Refining a nanobody against a molybdopterin synthase sulfur carrier subunit

The target is the sulfur carrier subunit of molybdopterin synthase from Chloroflexota, a small protein of the kind that delivers sulfur for molybdenum cofactor synthesis. The binder is a 118-residue nanobody, numbered sequentially along its chain rather than by an antibody scheme.

Target sequence: MPTLFIPIEMRKLTNGAKSIEVAGITLRDAVSELNGLFPGIQDEIFSGTRIRPGLAAVIDGEQTVEGPRAKLKINSEVHFLKPISGGC

Starting nanobody: QVQLQESGGGLVQAGGSLRLSCAASGTISSDDIYGWYRQAPGKEREFVATINSDRRTGYADSVKGRFTISRDNAKNTVYLQMNSLKPEDTAVYYCAVLLLSQGLERYWGQGTQVTVSS

Structure prediction before any mutation:
Amino acid sequence: MPTLFIPIEMRKLTNGAKSIEVAGITLRDAVSELNGLFPGIQDEIFSGTRIRPGLAAVIDGEQTVEGPRAKLKINSEVHFLKPISGGC
Amino acid sequence: QVQLQESGGGLVQAGGSLRLSCAASGTISSDDIYGWYRQAPGKEREFVATINSDRRTGYADSVKGRFTISRDNAKNTVYLQMNSLKPEDTAVYYCAVLLLSQGLERYWGQGTQVTVSS
Repeated sequence: MPTLFIPIEMRKLTNGAKSIEVAGITLRDAVSELNGLFPGIQDEIFSGTRIRPGLAAVIDGEQTVEGPRAKLKINSEVHFLKPISGGC
Repeated sequence: QVQLQESGGGLVQAGGSLRLSCAASGTISSDDIYGWYRQAPGKEREFVATINSDRRTGYADSVKGRFTISRDNAKNTVYLQMNSLKPEDTAVYYCAVLLLSQGLERYWGQGTQVTVSS
């Protein structure tokens, strides 16, 4: 089962859980499953049909360019990170 | 110690409907989270739907709009109403519970077969 690693700023929504195993086969399905477990977390990750501006989904060490349609492998590890953009 | 018993599976024609039930017993709480998952032959188990204690839900894109998860806390029972069934919905459907009071341990039922003929 893929594992979603919860960034520290979102862990209030997951009761402190640092990671959750999911069965979603795409990033969208995995986040939808996660939102059913911990309501509200989907809005922290997605804005409409896209990953929120200023958030990156890193799947198995590579930042996705496919967004929510990115496919997950059976042992995929997904991190949600804020890229260092600074605006500066 | 948790026991989950699925029922309601069977054979149905495409476009038909089925309602699955999952009765939970053992060391469970009304705060625990339930879900339905499915596994087709030769494929990995996949997410279908989840419902938390406040009846907030999550659905996979492939079933959204066709399947509805619900729960009856008085009976410790979770339901999956499956409408507009397609042959690709054919799988063994598993009920699961995520135990918030026990460190997010997940327990699985034995599964019930759903077969959708074209």

The site centres on a helical stretch of the target, R28 to L37, with F38 and P39 just beyond it, a strand carrying I20 and E21, and neighbouring loops that include T14, N15, A17 and A23. The nanobody meets it with both its CDR loops and its framework. All structures and binding outcomes here are computed, not measured. Each trial modifies the best design so far, which we call the template.

Trial 1. Changing N to R at position 52 in CDR2 and L to N at position 104 in CDR3 is predicted to improve binding. R52 keeps the old contact with target P39 and reaches far enough to hydrogen-bond to the backbone of target L37. N104 stays against target A17 but gives up target F38. Nearby, binder T50 and the backbone of binder L100 gain hydrogen bonds to target G36 and N15, while those to target A23 and S32 disappear. We cannot divide the credit, and both substitutions enter the template.

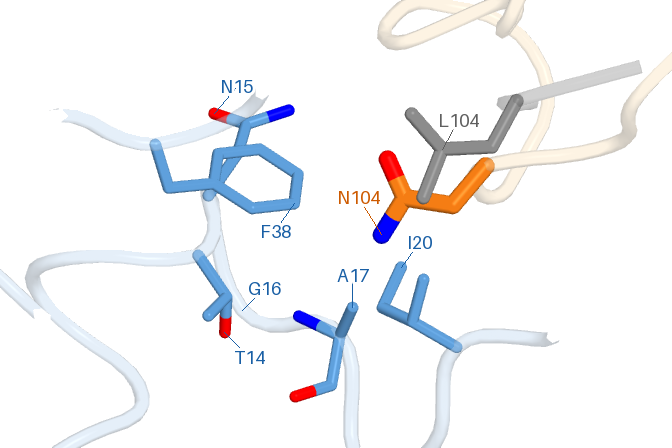
L to N at position 104 near target N15, A17 and F38, with the old side chain gray, the new one orange and target residues blue. Here and below, any dashes link polar atoms that lie close in one sampled model; the text follows the consensus of the predictions, so the two can differ.

Trial 2. With Y to N at position 59 in CDR2 and L to V at position 98 in CDR3, predicted affinity falls. Position 59 only grazes target S32 either way. L98 spans target L37 and F38, whereas the shorter valine reaches only L37, and the hydrogen bonds from binder T50 and L100 go too. Poorer coverage of this hydrophobic patch is a plausible cause, though N59 may contribute. The template stands.

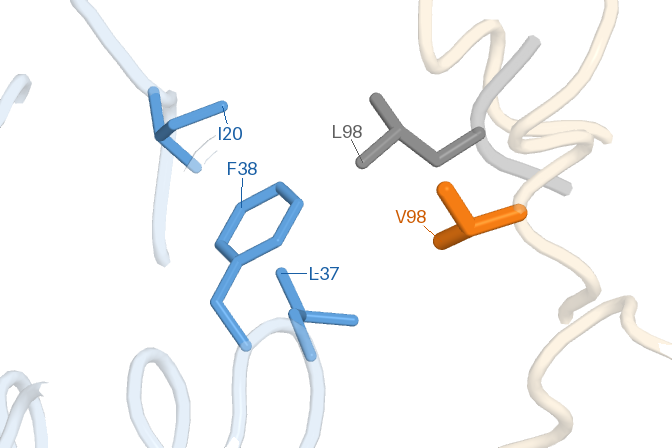
L to V at position 98, beside target I20, L37 and F38.

Trial 3. R to L at position 52, together with L to V at position 100 in CDR3, gives a predicted binder about as good as the template. L52 still rests against target P39 but cannot hydrogen-bond to the L37 backbone. V100 touches target N15, without the earlier backbone hydrogen bond or the contact with F38. The contacts do not explain why these losses cost so little, but neither bond seems indispensable. We keep the template.

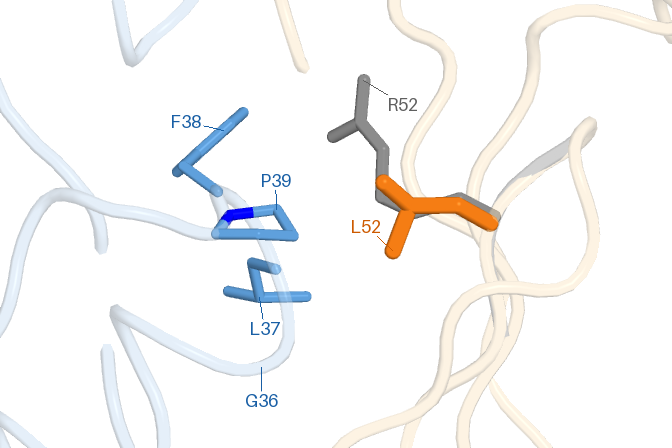
R to L at position 52, with target G36, L37, F38 and P39.

Trial 4. For R to M at position 52 and R to Y at position 56, both in CDR2, the predicted change is a large loss of binding. The two arginines lie against target P39, with R52 also bonded to the L37 backbone. Without them the nanobody has no reliable modelled placement, so there are no new contacts to read. Since leucine was tolerated at 52, the missing hydrogen bond alone seems an insufficient explanation. Both substitutions are dropped.

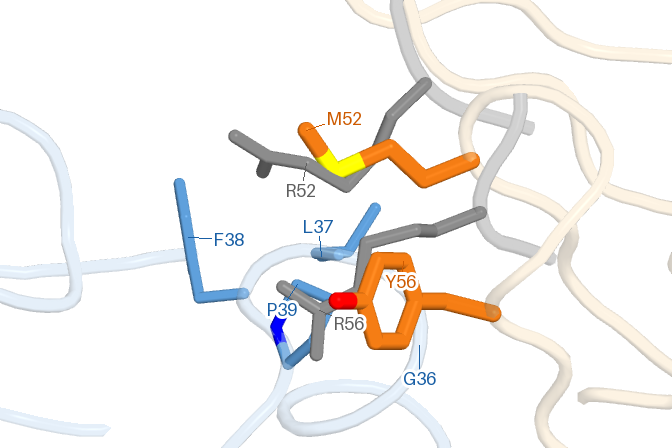
R to M at position 52 and R to Y at position 56, near target L37 and P39.

Trial 5. R to H at position 56, on its own, is predicted to bind much as the template does. The compact ring touches target G36 as well as P39, and binder D61 forms a salt bridge with target R28. However, D61 also sits near the like-charged target D29, and binder T50 loses its hydrogen bond to G36. Gains and losses may simply cancel, and the template is unchanged.

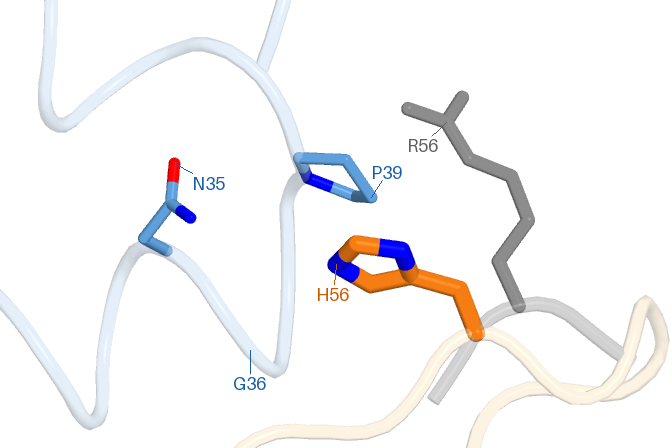
R to H at position 56, with target N35, G36 and P39.

Trial 6. When R to H at position 56 is combined with L to M at position 98, computed affinity improves. H56 again covers target G36 and P39. M98 contacts target F38, where leucine touched both L37 and F38, and binder N104 gains a hydrogen bond to the backbone of target T14. Because H56 alone was neutral, the gain points to methionine, at least alongside H56; its flexible chain may let CDR3 settle better. Both are carried forward.

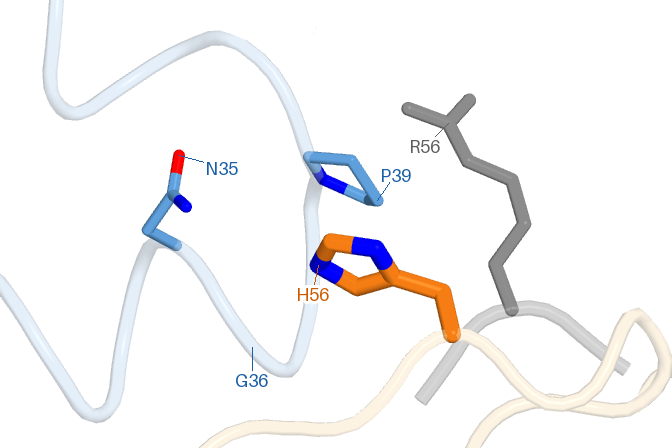
R to H at position 56, beside target G36 and P39.

Trial 7. T to D at position 50 in CDR2 and R to T at position 52 make a far worse predicted binder. In the template, T50 lies against target L37, and R52 engages that residue's backbone and P39. The variant finds no convincing docked arrangement. Aspartate would put a charge beside a hydrophobic side chain and near the acidic target E33, while threonine lacks arginine's reach. Either could be responsible, and neither is kept.

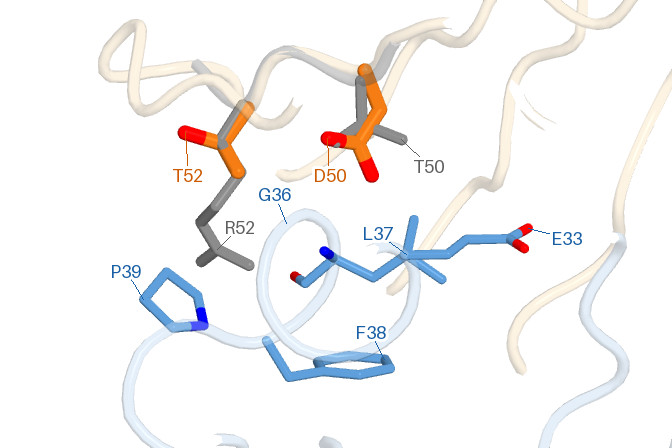
T to D at position 50 and R to T at position 52, overlaid on the earlier design's pose near target E33, L37 and P39.

Trial 8. H to M at position 56 with N to F at position 104 brings a predicted decrease in binding. M56 holds target P39 but lets go of G36. F104 trades asparagine's hydrogen bonds to target T14 and N15 for nonpolar contact with A17, I20 and F38, and the backbone bond from binder L100 to N15 is lost. With both loops altered, this trial alone cannot locate the cost. The template stays.

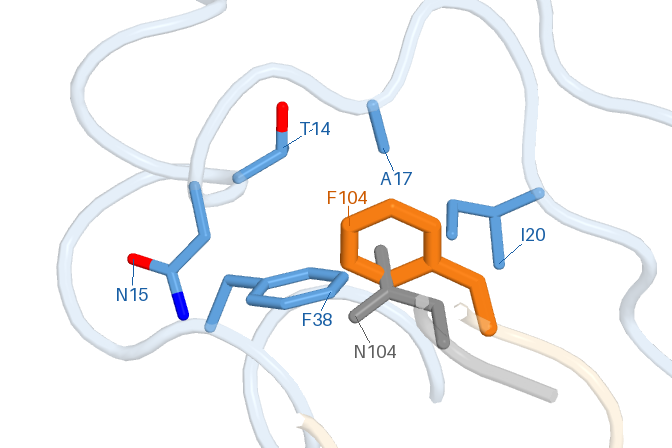
N to F at position 104, among target T14, N15, A17, I20 and F38.

Trial 9. N to F at position 104 alone is predicted to bind about as well as the template. The ring makes the same exchange, leaving target T14 and N15 for A17, I20 and F38. This spot apparently accepts either hydrogen bonding or hydrophobic burial. It also implicates M56 in the previous loss, perhaps through the missing contact with target G36. The template retains N104.

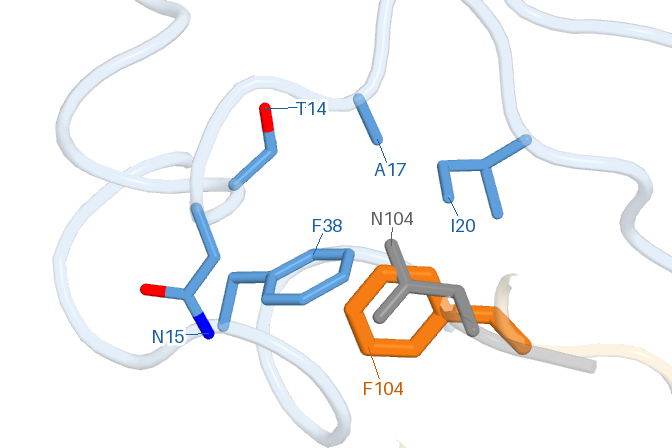
N to F at position 104, with target N15, A17, I20 and F38.

Trial 10. After G to A at position 58 in CDR2, predicted affinity rises. Glycine just brushes target G36, and alanine brushes both G36 and S32. Elsewhere binder M98 gains target L37 and binder N104 gains F38, while binder T50 eases off L37. The gain belongs to this one methyl group, which may fill a small gap against the helix or stiffen the binder's backbone. A58 joins the template.

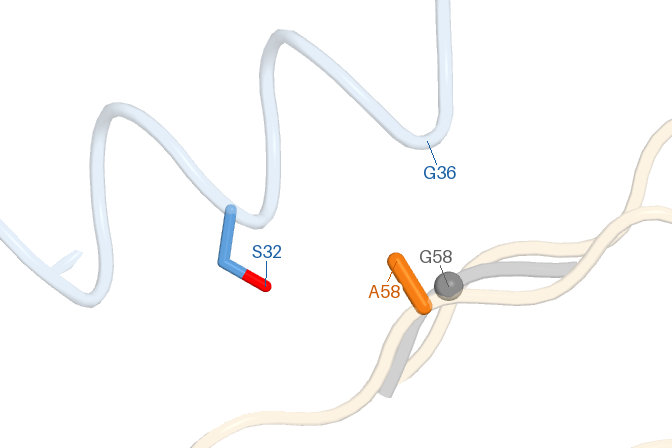
G to A at position 58, opposite target S32 and G36.

Trial 11. I to L at position 33 in CDR1 and N to G at position 104 yield a much poorer predicted binder. Leucine touches target L37 just as isoleucine does. Glycine, with no side chain, gives up the hydrogen bonds to target T14 and N15 and the contact with F38, and binder L100 loses its bond to N15. Unlike phenylalanine, it offers nothing in return, which makes it the likelier cause, although L33 is not cleared. We discard both.

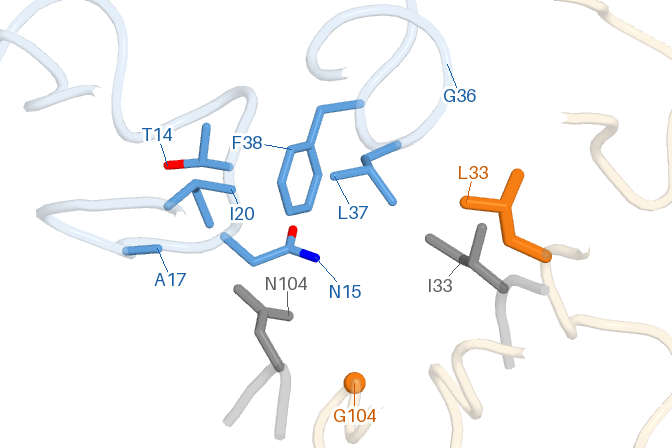
I to L at position 33 and N to G at position 104, with target T14, N15, L37 and F38.

Trial 12. With I to V at position 33 and L to E at position 100, the computed change in binding is a decrease. V33 still meets target L37. E100 hydrogen-bonds to target N15 through its side chain, replacing the backbone bond, but binder N104 loses its own bond to N15 and binder H56 leaves G36 and P39. The smaller valine or the new charge may shift how the nanobody sits. The template is retained.

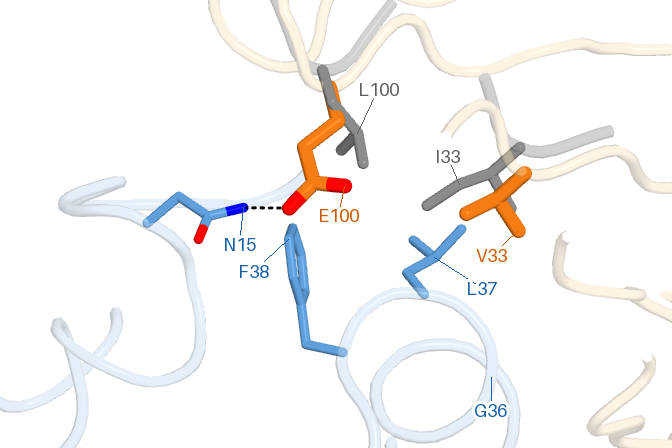
I to V at position 33 and L to E at position 100, near target N15, L37 and F38.

Trial 13. S to G at position 53 and D to Y at position 54, both in CDR2, are predicted to strengthen binding. Neither position touches the target consistently, before or after, so the contacts offer no explanation. An indirect effect on the loop that carries binder R52 and H56 is conceivable, but that is conjecture. The pair goes into the template.

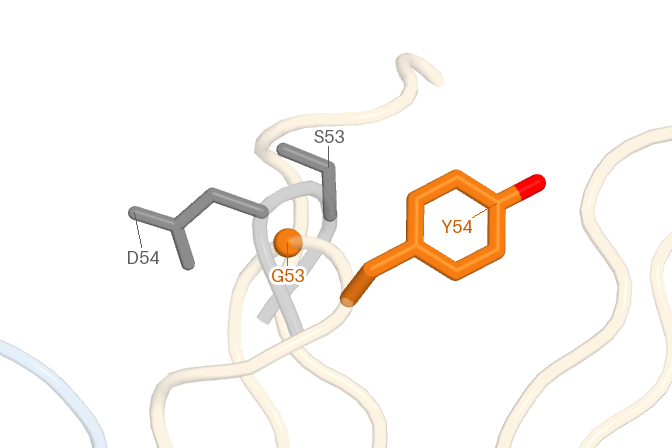
S to G at position 53 and D to Y at position 54, with no target residue close enough to draw.

Trial 14. Following T to Y at position 50 and N to K at position 104, predicted affinity drops sharply. T50 sits at the edge of contact with target E33, G36 and L37, and N104 is bonded to target T14 and N15. No trustworthy complex emerges for the variant. Tyrosine may be too bulky against the helix, and lysine would bring a charge close to target F38. Neither is adopted.

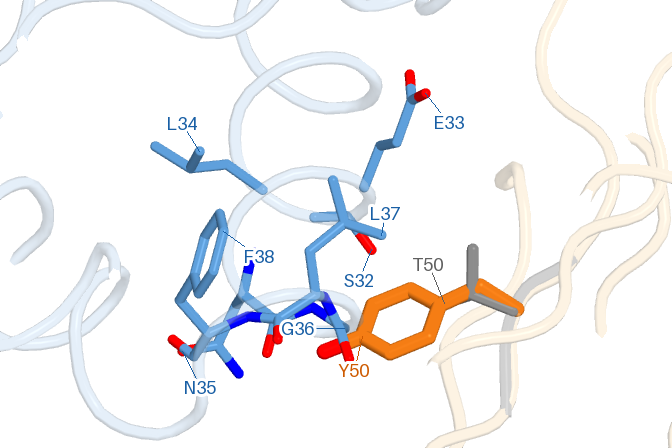
T to Y at position 50, superimposed on the earlier design's pose beside target E33, G36 and L37.

Trial 15. Y to F at position 59 and L to I at position 100 produce a better predicted binder. By now the template's Y59 again hydrogen-bonds to target S32, and L100 to target N15. Both bonds use the binder's backbone and survive the substitutions. Losing a hydroxyl or moving a branch point may subtly improve the fit, but the contacts do not show how. Both pass into the template.

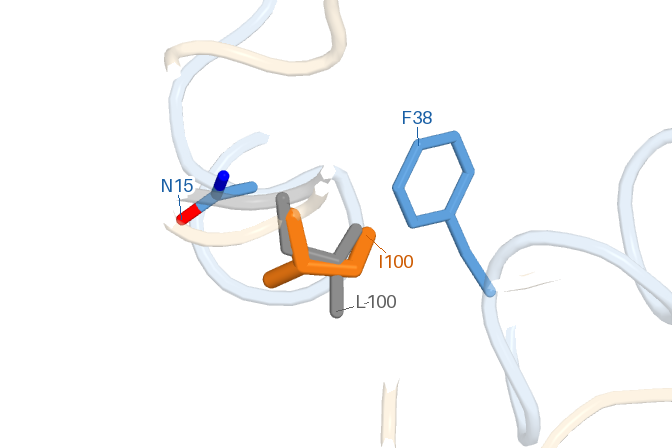
L to I at position 100, next to target N15 and F38.

Trial 16. For I to L at position 33 and H to T at position 56, the prediction is a large decrease in binding. L33 keeps target L37. In this template H56 hydrogen-bonds to the backbone of target N35 and covers G36 and P39; the shorter threonine retains only P39, and binder N104 loses its bond to target N15. That fits a role for the histidine ring, though L33 has now appeared in two large losses. The template stands.

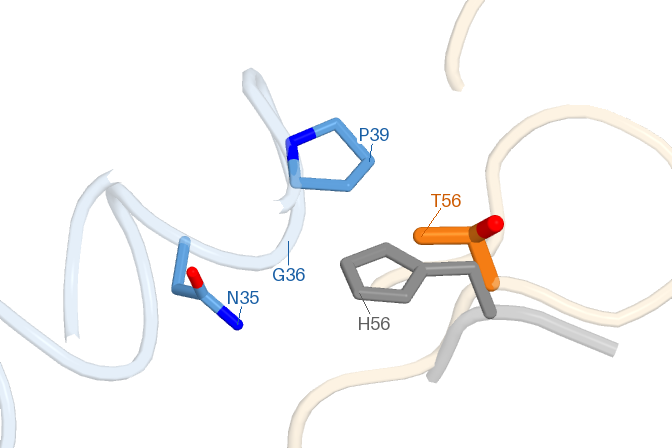
H to T at position 56, with target N35, G36 and P39.

Trial 17. T to I at position 50 with F to I at position 59 is predicted to bind far more weakly. I50 presses against target E33, G36 and L37, where threonine makes only glancing contact, and I59 loses the backbone hydrogen bond to target S32. More contact need not mean a better fit: the larger residue may wedge CDR2 off the helix, or position 59 may need its aromatic ring. Both are set aside.

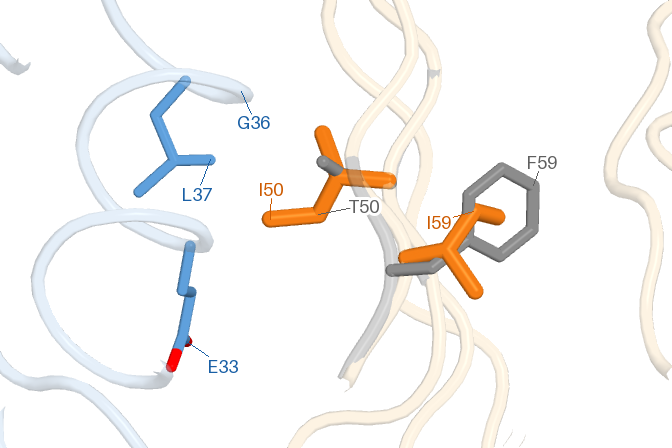
T to I at position 50 and F to I at position 59, with target E33, G36 and L37.

Trial 18. With R to Q at position 52 and M to L at position 98, computed affinity is greatly reduced. Q52 touches target P39 but makes no bond to the L37 backbone. L98 contacts target L37 and F38, against L37 alone for methionine, yet it reverses the substitution favoured in trial 6. Both may contribute; glutamine perhaps offers neither arginine's reach nor leucine's nonpolar surface. The template keeps R52 and M98.

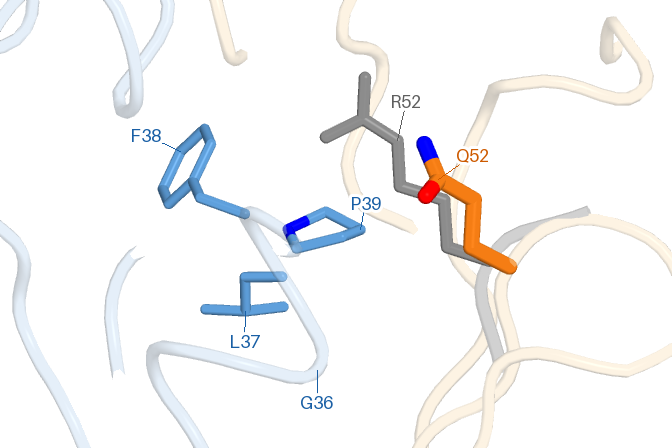
R to Q at position 52, near target L37 and P39.

Trial 19. H to G at position 56 and N to H at position 104 give a far weaker predicted binder. G56 abandons target N35, G36 and P39. H104 swaps the bonds to target T14 and N15 for contact with A17, I20 and F38, and binder I100 loses its bond to N15. A new salt bridge from binder R106 to target E33 does not compensate. Phenylalanine made a similar swap harmlessly, so suspicion falls on G56, though the more polar histidine may also suit that patch poorly. Neither is kept.

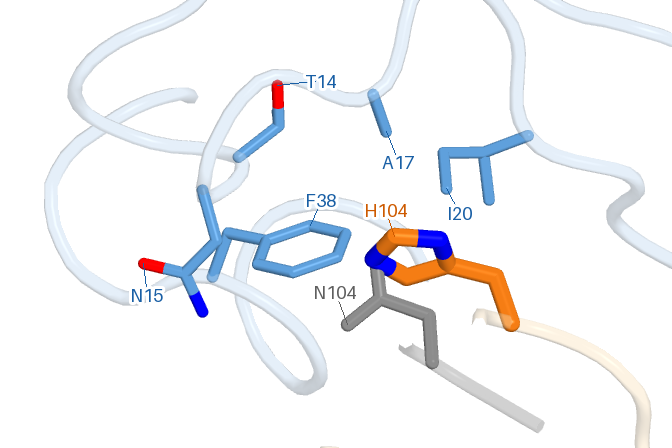
N to H at position 104, among target T14, N15, A17, I20 and F38.

The best design is the one from trial 15, carrying R52, G53, Y54, H56, A58, F59, M98, I100 and N104. It is predicted to bind far better than the starting nanobody, with a confidently modelled interface.

Final nanobody: QVQLQESGGGLVQAGGSLRLSCAASGTISSDDIYGWYRQAPGKEREFVATIRGYRHTAFADSVKGRFTISRDNAKNTVYLQMNSLKPEDTAVYYCAVMLISQGNERYWGQGTQVTVSS

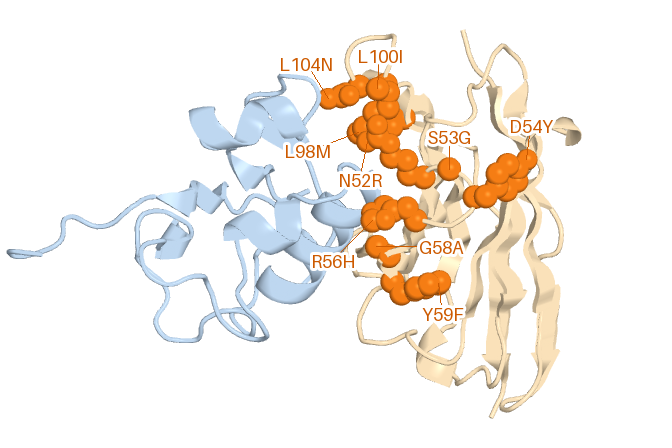
The final complex, with the target pale blue, the binder pale orange and side chains that differ from the start as orange spheres.

The predictions favour a binder that covers target L37, F38 and P39 and hydrogen-bonds to the exposed backbone nearby. In CDR2 that means arginine at 52, though leucine was tolerated, and histidine at 56, with a small threonine at 50, alanine at 58 and phenylalanine at 59. G53 and Y54 help as a pair without touching the target. Target L37 is best served by binder I33 and M98. Target T14 and N15 are held by N104 and the backbone of I100, with phenylalanine a workable alternative at 104.

The framework, never varied here, supplies the other side of the interface: binder Y37 and F47 meet target A23 and E33, and binder D61 pairs with target R28. The predictions disfavour designs with bulk or charge at 50, short side chains at 56, glycine or lysine at 104, glutamate at 100, or replacements for I33 or the aromatic ring at 59. These warnings all come from paired substitutions, so they are less certain than the isolated benefit of A58.